# Designing a minibinder against a Clostridium DUF6483 family protein

The target is a DUF6483 family protein from Clostridium, or possibly one domain of it.

Target sequence: MDIEKIIKDIGKVGAKVLLNKNEKKRESVEFGQVNSIEILKGVLKRLVEEKNYSKAEDILFNELENKTSEELYNIAVEFYNLLLEKSDDDLKGGNFSKEEAQQGLEDIKRFKK

Starting binder sequence: NSEEEELEIDKEIMRRFLEYVRENARSLEEAEEAIVDFFRELLEESREDAERFLNILMEVLLMMVEEGPEEYSEFIVRLARAIDKAKEILKAN

Predicted complex (target, then binder):
Amino acid sequence: MDIEKIIKDIGKVGAKVLLNKNEKKRESVEFGQVNSIEILKGVLKRLVEEKNYSKAEDILFNELENKTSEELYNIAVEFYNLLLEKSDDDLKGGNFSKEEAQQGLEDIKRFKK
Amino acid sequence: NSEEEELEIDKEIMRRFLEYVRENARSLEEAEEAIVDFFRELLEESREDAERFLNILMEVLLMMVEEGPEEYSEFIVRLARAIDKAKEILKAN
């Protein structure tokens, strides 16, 4: 990922955000309405829908290694169970397999409290 | 007018922020750290400005979640994490 491209795109999105605030005077988002766990769930769901299973797994493990919690562990278990319910063909379509999903489910046990 | 003054404050905060990240980050991990570091510096200057910045970042996050391409998924998660860290810092101060 090119950091300069990200910076440029943040600048564009930031300008849109500021323009919207100025035009409508809408209430800003309150601090408690957005949290990283809910964002993670949405990102994982979107990646699974797009069959980007390995990227979803990489993001999930990065989050687990950063800070674990009972809630995050449960999200990880749910993620792998969802993958295990898919057909072999669905997983192969995303360059993944049930064996990899089974291994991932076993691997996350080190984060269980 | 007061509305134009508010917008100019927000624009200047964002200009400073983007420059800070450009100078201090070469990877997504470093960008996450730079966001939190910039927030700490802003908080030392003005709690009000730090809160403005955090609100702007939350709006940016939501827009990227809705409109951003899939390639930004890792950054979106890291941005959300940085925002959570900033909220914790704000509560501790």
């Amino acid at each position: 990922m090119d950091i300069e491209k990200i910076i440029k795109d943040i600048g564009k999105v930031g300008a849109k955000v500021l323009l919207n605030k100025n035009e409508k005077k809408r209430e800003s988002v309150e601090f408690g309405q957005v949290n990283s766990i809910e964002i993670l769930k949405g990102v994982l769901k979107r990646l699974v829908e797009e069959k980007n299973y390995s990227k979803a797994e990489d993001i999930l493990f990065n989050e687990l290694e950063n800070k674990t919690s009972e809630e995050l562990y449960n999200i990880a278990v749910e993620f792998y169970n969802l993958l295990l319910e898919k057909s072999d063909d669905d997983l192969k379509g995303g360059n993944f397999s049930k064996e990899e999903a089974q291994q991932g489910l076993e691997d996350i046990k080190r984060f269980k409290k | 007018n007061s509305e134009e003054e508010e917008l100019e404050i927000d624009k200047e905060i964002m200009r400073r922020f983007l420059e800070y990240v450009r100078e201090n980050a070469r990877s997504l991990e470093e960008a996450e750290e730079a966001i939190v570091d910039f927030f700490r510096e802003l908080l030392e200057e003005s709690r009000e400005d730090a809160e403005r910045f955090l609100n702007i970042l939350m709006e940016v996050l939501l827009m990227m979640v809705e409109e951003g391409p899939e390639e930004y998924s890792e950054f979106i998660v890291r941005l959300a994490r940085a925002i959570d860290k900033a909220k914790e810092i704000l509560k501790a101060n």

All structures and outcomes here come from computer prediction, and none has been confirmed by experiment.

## 1. E71H

The binder's Glu71, in helix 4, rests against target Met1 and forms a salt bridge with Lys5. Is E71H predicted to make the binder less effective?

Yes, less effective. His71 only grazes Lys5, and binder Glu70 loses contact with target Leu47. Giving up a charge pair with little in return probably explains the drop. The starting binder remains the working design.

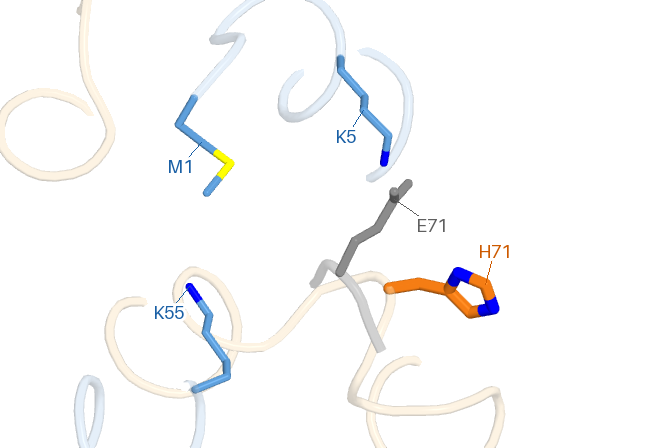
E71H beside target Met1, Lys5 and Lys55, with the old side chain gray, the new one orange and target residues blue. The close-ups each come from a single predicted structure, whose polar contacts are dashed; only those that persist from model to model count as bonds in the text.

## 2. L7Q

Leu7, in binder helix 1, lies against target Leu18. What is the predicted effect of L7Q on binding?

Neutral. Gln7 merely brushes target Asn22, while binder Glu59 gains a salt bridge with target Arg26. The leucine contact seems dispensable, or its loss is offset. The replacement is not kept.

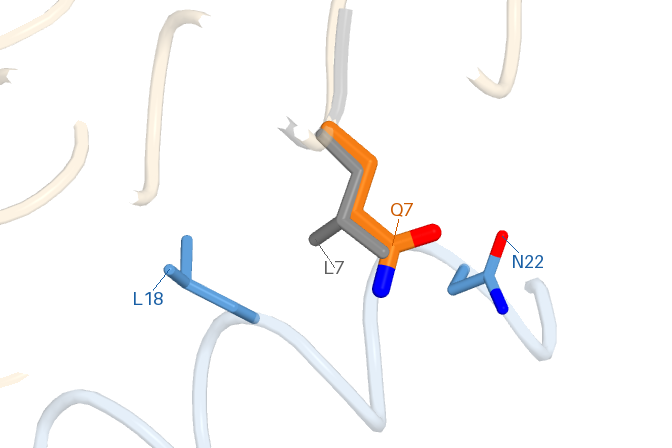
L7Q with target Leu18 and Asn22.

## 3. L18V

The binder's own Leu18, in helix 1, touches target Ile7 and Ile10. If we make L18V, do we lose predicted affinity?

No, it is maintained. The shorter valine hardly reaches target Ile7 and Gly11, but new contacts with target Ile6 and Asn35 elsewhere may compensate. Leucine stays.

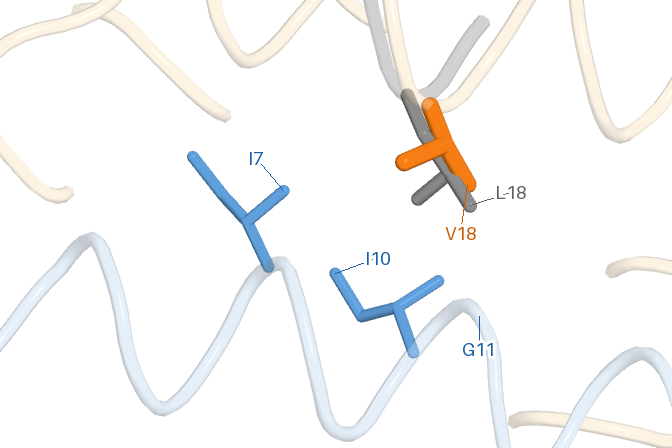
L18V with target Ile7, Ile10 and Gly11.

## 4. Y72N

Tyr72, in binder helix 4, packs against target Met1 and Asp9 and hydrogen-bonds to Lys5 and Asp9. Does Y72N render the binder less effective in the model?

No, about equally effective. Asn72 retains only the hydrogen bond to Asp9, which suggests that the aromatic ring contributes little. The working design is unchanged.

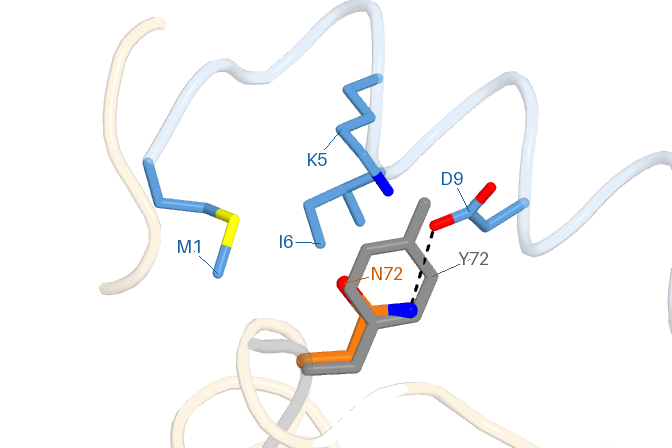
Y72N with target Met1, Lys5, Ile6 and Asp9.

## 5. R22H

Arg22, in binder helix 1, pairs with the charge of target Glu4 and leans on Ile7. How does R22H affect computed binding?

The effect is neutral. His22 touches both residues without a salt bridge, so that charge pair appears unnecessary. Arginine stays.

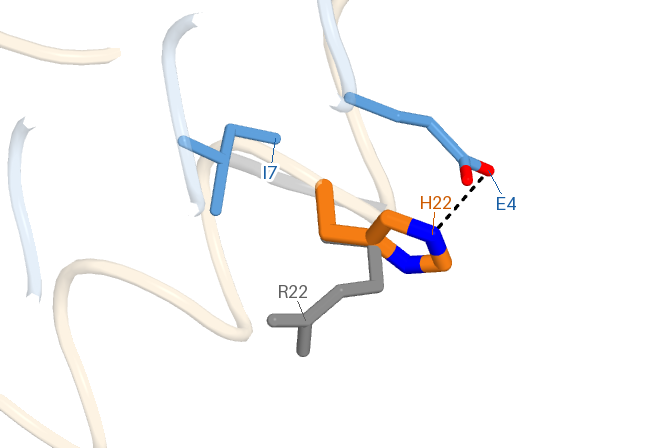
R22H with target Glu4 and Ile7.

## 6. E3D, E71R, F75A and D84E

In binder helix 1, Glu3 forms a salt bridge with target Lys25. In helix 4, Glu71 meets target Met1 and Lys5, Phe75 covers Ile6 and Ile10, and Asp84 hydrogen-bonds to Ser36 and its backbone. Do these replacements together cost predicted affinity?

Yes, it falls, and they are discarded. Asp3 has no stable partner. Arg71 makes a backbone hydrogen bond with Lys5 but brings positive charge near target Lys12. Ala75 reaches only Ile6, and Glu84 loses the bond to the Ser36 backbone. Any of these could contribute.

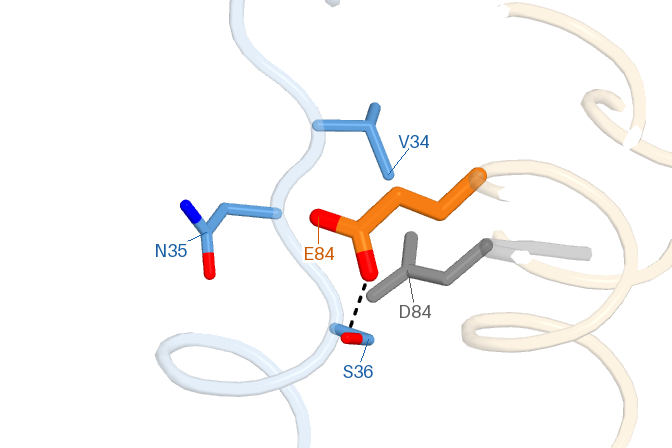
D84E with target Val34, Asn35 and Ser36.

## 7. L90K

Leu90, near the end of binder helix 4, sits against target Phe31. Is the binder expected to be less effective with L90K?

No, it does about as well. Lys90 makes no lasting contact, but binder Asn55 now meets Phe31. Several binder residues share this ring, which may make Leu90 expendable. The replacement is set aside.

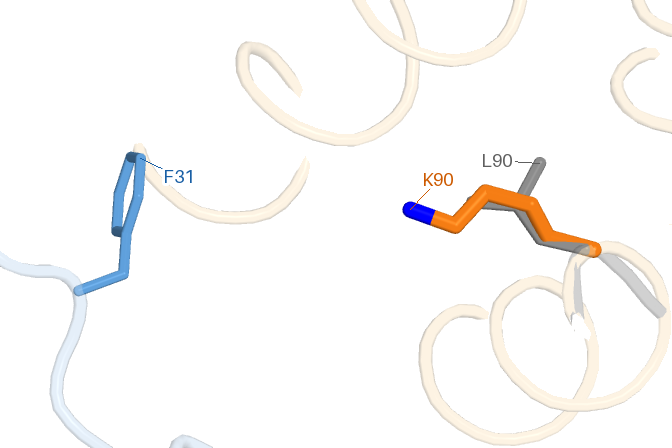
L90K with target Phe31.

## 8. Y72D

Binder Tyr72 still touches target Met1 and hydrogen-bonds to Lys5 and Asp9. What is the modelled effect of Y72D on binding?

Positive. Asp72 forms a salt bridge with Lys5, and binder Glu71 now packs against that lysine too. Since the similarly sized asparagine made no difference, the negative charge is the likely benefit, despite target Asp9 nearby. This candidate becomes the working design.

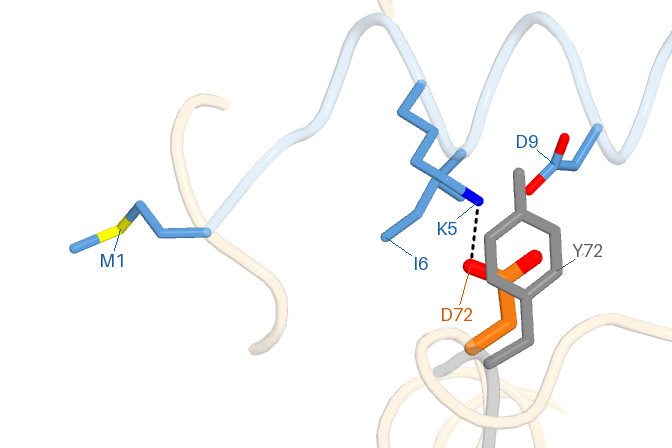
Y72D with target Met1, Lys5, Ile6 and Asp9.

## 9. E71Y

Binder Glu71 now lies along target Lys5 and keeps its salt bridge. If we make E71Y, does computed affinity drop?

No, it holds. Tyr71 settles against target Asp9, Lys12 and Val13, and binder Met64 gains contacts, while binder Glu70 leaves target Leu47 and Asn52. The new packing may repay the lost salt bridge as histidine could not, though Asp72 is also present this time. Glutamate stays.

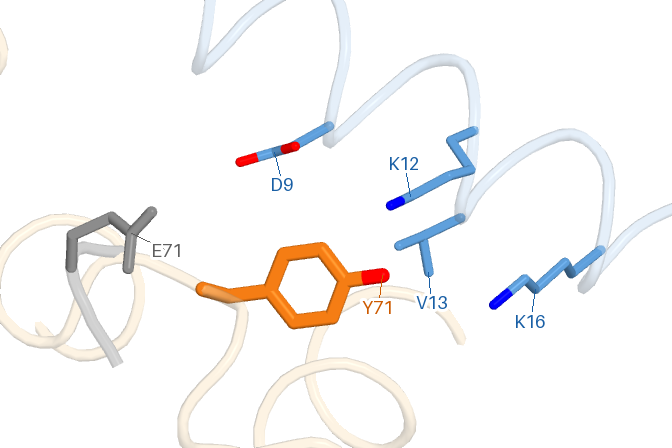
E71Y with target Asp9, Lys12, Val13 and Lys16, the old binder being laid onto the new pose.

## 10. L28A, M63R, S73P and F75G

Leu28, in binder helix 2, skims target Ile3 and Ile6, and Met63, in helix 3, contacts Val13, Lys16 and Val17. In helix 4, Ser73 lightly meets target Val43, Leu47, Lys55 and Ile59, while Phe75 covers Ile6 and Ile10. Is this candidate predicted to bind less effectively?

Yes, less effectively, so it is dropped. Ala28 touches Met1 and Pro73 packs against Leu47, Lys55 and Ile59, but Arg63 loses Val17 and Gly75 has no steady contact. Lost hydrophobic packing is a plausible cause, and glycine and proline can also unsettle a helix. No single replacement can be blamed.

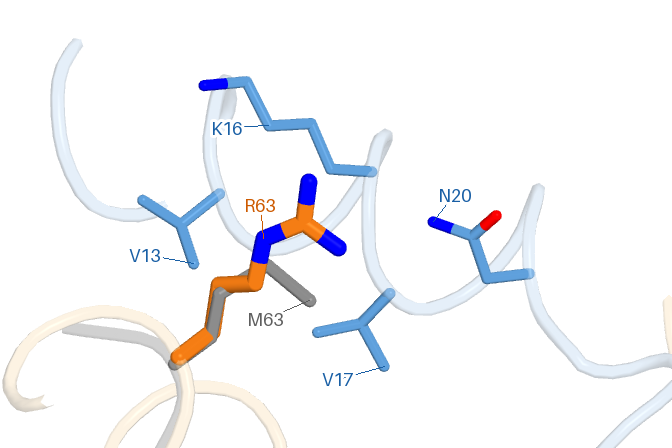
M63R with target Val13, Lys16, Val17 and Asn20.

## 11. S27D

Ser27, in the binder loop before helix 2, just brushes target Ile3. What does S27D do to predicted binding?

Very little. Asp27 is just as loosely engaged, as might be expected at the rim of an interface, and a few added contacts elsewhere bring no gain. Serine stays.

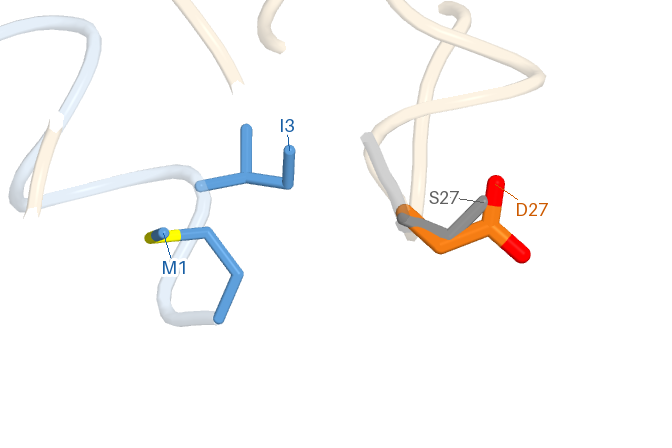
S27D with target Met1 and Ile3.

## 12. A80G

Ala80, in binder helix 4, presses against target Ser36 and Ile39. Do we lose modelled affinity with A80G?

No, we gain it. Gly80 scarcely meets Ser36, but binder Met64 adds packing with target Ile10 and a backbone hydrogen bond with Arg46, and binder Arg22 packs against target Glu4. Removing the methyl group may let the helices seat better, although the local contacts do not explain the gain. A80G joins Y72D in the working design.

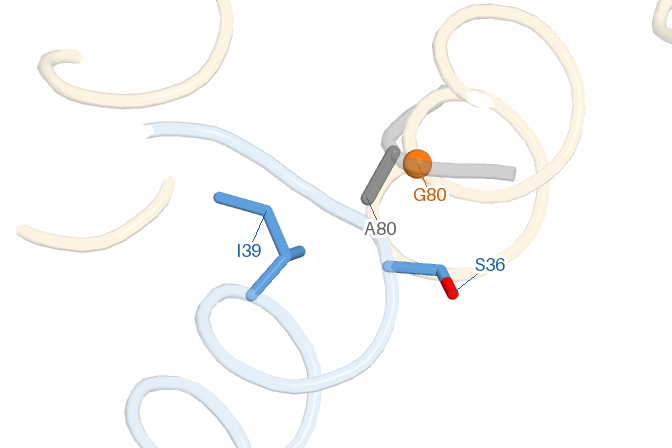
A80G with target Ser36 and Ile39.

## 13. D10E, R22K, R26D and V77L

In binder helix 1, Asp10 touches target Leu18 and pairs with Lys21, while Arg22 touches Ile7 and pairs with Glu4. The binder's loop residue Arg26 grazes target Ile3, and Val77, in helix 4, contacts Val43 and Glu63. Does this set make the binder less effective in the prediction?

Yes, far less, and it is not kept. Glu10 and Asp26 preserve the old contacts, while Lys22 loses Glu4. Leu77 spreads across target Ile39, Leu40, Val43 and Ile59, as binder Ile76 loses Val43 and Arg81 loses its hydrogen bond to target Asn66. Because R22H gave up the Glu4 salt bridge harmlessly, crowding by the larger leucine is a likelier suspect, but it is not tested alone.

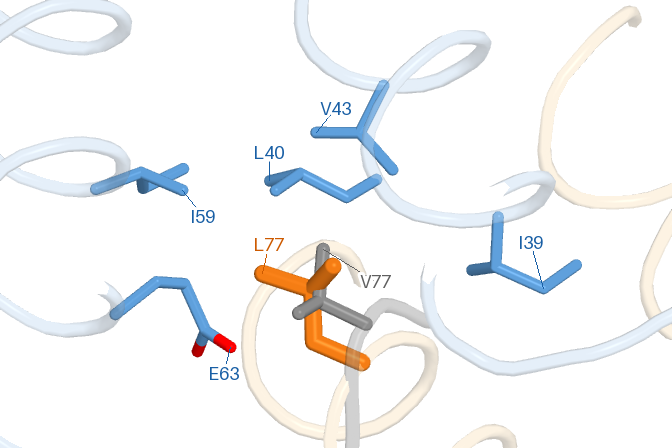
V77L with target Ile39, Leu40, Val43, Ile59 and Glu63.

## 14. K87R

Lys87, in binder helix 4, hydrogen-bonds to the backbone of target Phe31 and Val34. What is the expected effect of K87R on binding?

Negative. Arg87 holds on to Val34 alone. Lysine's compact amino group probably fits between the backbone carbonyls of this loop better than arginine's broad, flat tip. Lysine stays.

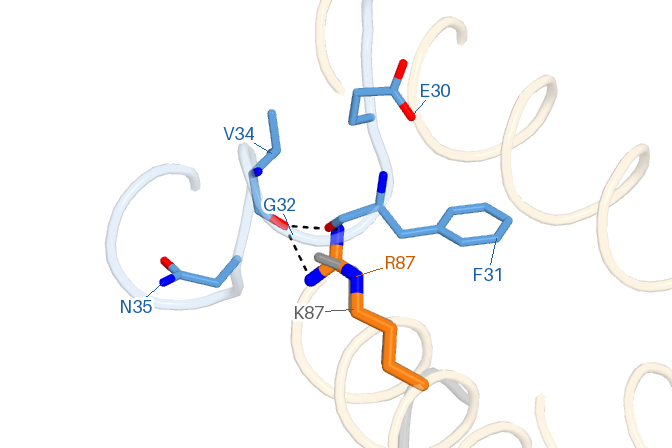
K87R with target Glu30, Phe31, Gly32, Val34 and Asn35.

## 15. D10Y, E67Y, E70A and D84N

Binder Asp10 pairs with target Lys21, and Glu67, in helix 3, with Lys16. In helix 4, Glu70 touches target Leu47 and hydrogen-bonds to Asn52, while Asp84 bonds to Ser36 and its backbone. If we make these replacements, does predicted affinity suffer?

Yes, it falls steeply, and the working design stands. Both salt bridges disappear: Tyr10 keeps only target Leu18, and Tyr67 grazes Arg46. Ala70 makes only faint contact, and Asn84 still bonds to Ser36 but trades its backbone for that of Val34. Removing so much negative charge opposite a lysine-rich target may be the cause, though the individual shares are unknown.

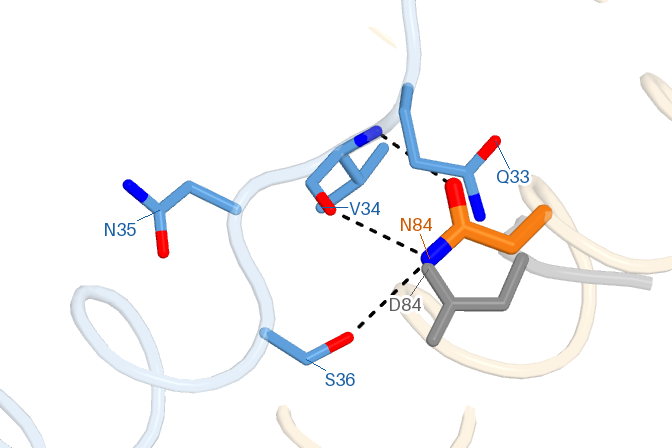
D84N with target Gln33, Val34, Asn35 and Ser36.

## 16. M14W

Met14, in binder helix 1, only just reaches target Ile10 and Leu18. Is M14W predicted to weaken binding?

No, binding is about the same. Trp14 lies over target Gly14, where the absence of a side chain presumably leaves room for the ring. Binder Phe17 and Leu18 also gain contacts, without a net benefit. This candidate is not adopted.

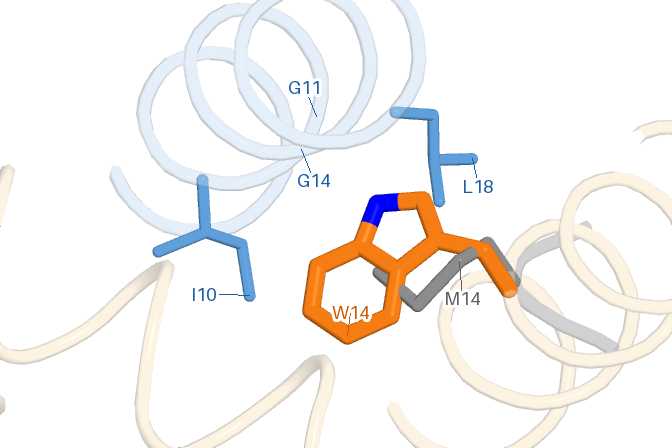
M14W with target Ile10, Gly11, Gly14 and Leu18.

## 17. M14W, L43Y, N55V and F75L

Binder Met14 brushes target Ile10 and Leu18, and Leu43, in helix 2, has no regular target contact. Asn55, in helix 3, skims target Phe31, while Phe75 covers Ile6 and Ile10. What is their combined effect on computed binding?

Positive. Trp14 packs against target Gly14 and Leu18, Val55 against Phe31, and Leu75 against Met1, Ile6 and Ile10. Tyr43 stays clear of the target. M14W alone was neutral, so a better hydrophobic fit at 55 or 75 is plausible, but neither is isolated. All four replacements enter the working design.

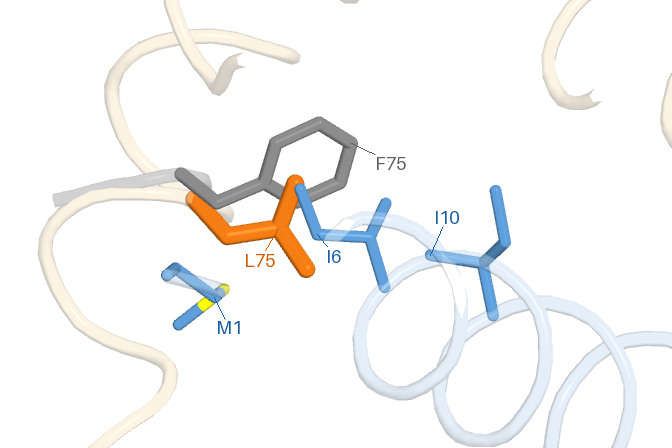
F75L with target Met1, Ile6 and Ile10.

## 18. E70S

Binder Glu70 touches target Leu47 and hydrogen-bonds to Asn52, but lies near the like charge of Glu50. Do we lose predicted affinity with E70S?

No, it is preserved. Ser70 hydrogen-bonds to Glu50 instead, so relief from repulsion may balance the lost contacts. Glutamate stays.

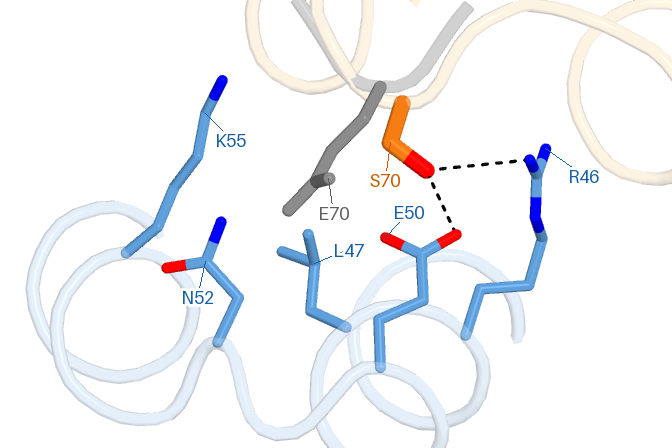
E70S with target Arg46, Leu47, Glu50, Asn52 and Lys55.

## What does this target want from a binder?

The best design is candidate 17, which carries M14W, L43Y, N55V, Y72D, F75L and A80G. It is predicted to bind far better than the starting binder, with a confidently modelled interface.

Final binder sequence: NSEEEELEIDKEIWRRFLEYVRENARSLEEAEEAIVDFFRELYEESREDAERFLVILMEVLLMMVEEGPEEDSELIVRLGRAIDKAKEILKAN

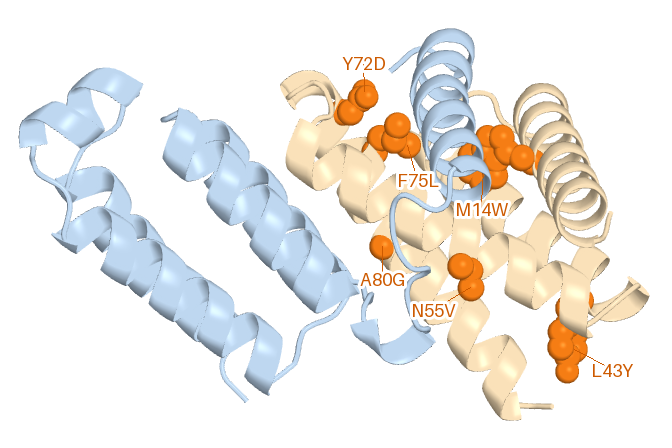
The final complex, with the target pale blue, the binder pale orange and side chains that differ from the start shown as orange spheres.

The predictions favor a broad hydrophobic face. Binder Phe17, Leu18, Val21 and Leu75 cover the patch around target Ile6, Ile7 and Ile10, and Val60, Met63 and Met64 cover Val13 and Val17. Binder Leu54, Val55 and Met58 surround target Phe31, while Leu61, Val65, Ile76 and Val77 meet Ile39 and Val43. Many of these positions are never varied, so their importance is inferred from the structure.

Around that face, the predictions favor acidic residues at binder positions 71 and 72 near target Lys5, although only Glu71 retains the salt bridge in the final model. They also favor Lys87 against the target's loop backbone and glycine at 80. Binder Asp10 and Glu67, facing target Lys21 and Lys16, and Asp84, facing Ser36, look worth keeping, on evidence from combined replacements only. Positions 7, 22, 27, 70 and 90 each tolerate the polar replacement tried alone.

The predictions argue against histidine at 71 and arginine at 87. Less certainly, they disfavor shrinking 75 to alanine or glycine, enlarging Val77, and removing several acidic side chains at once.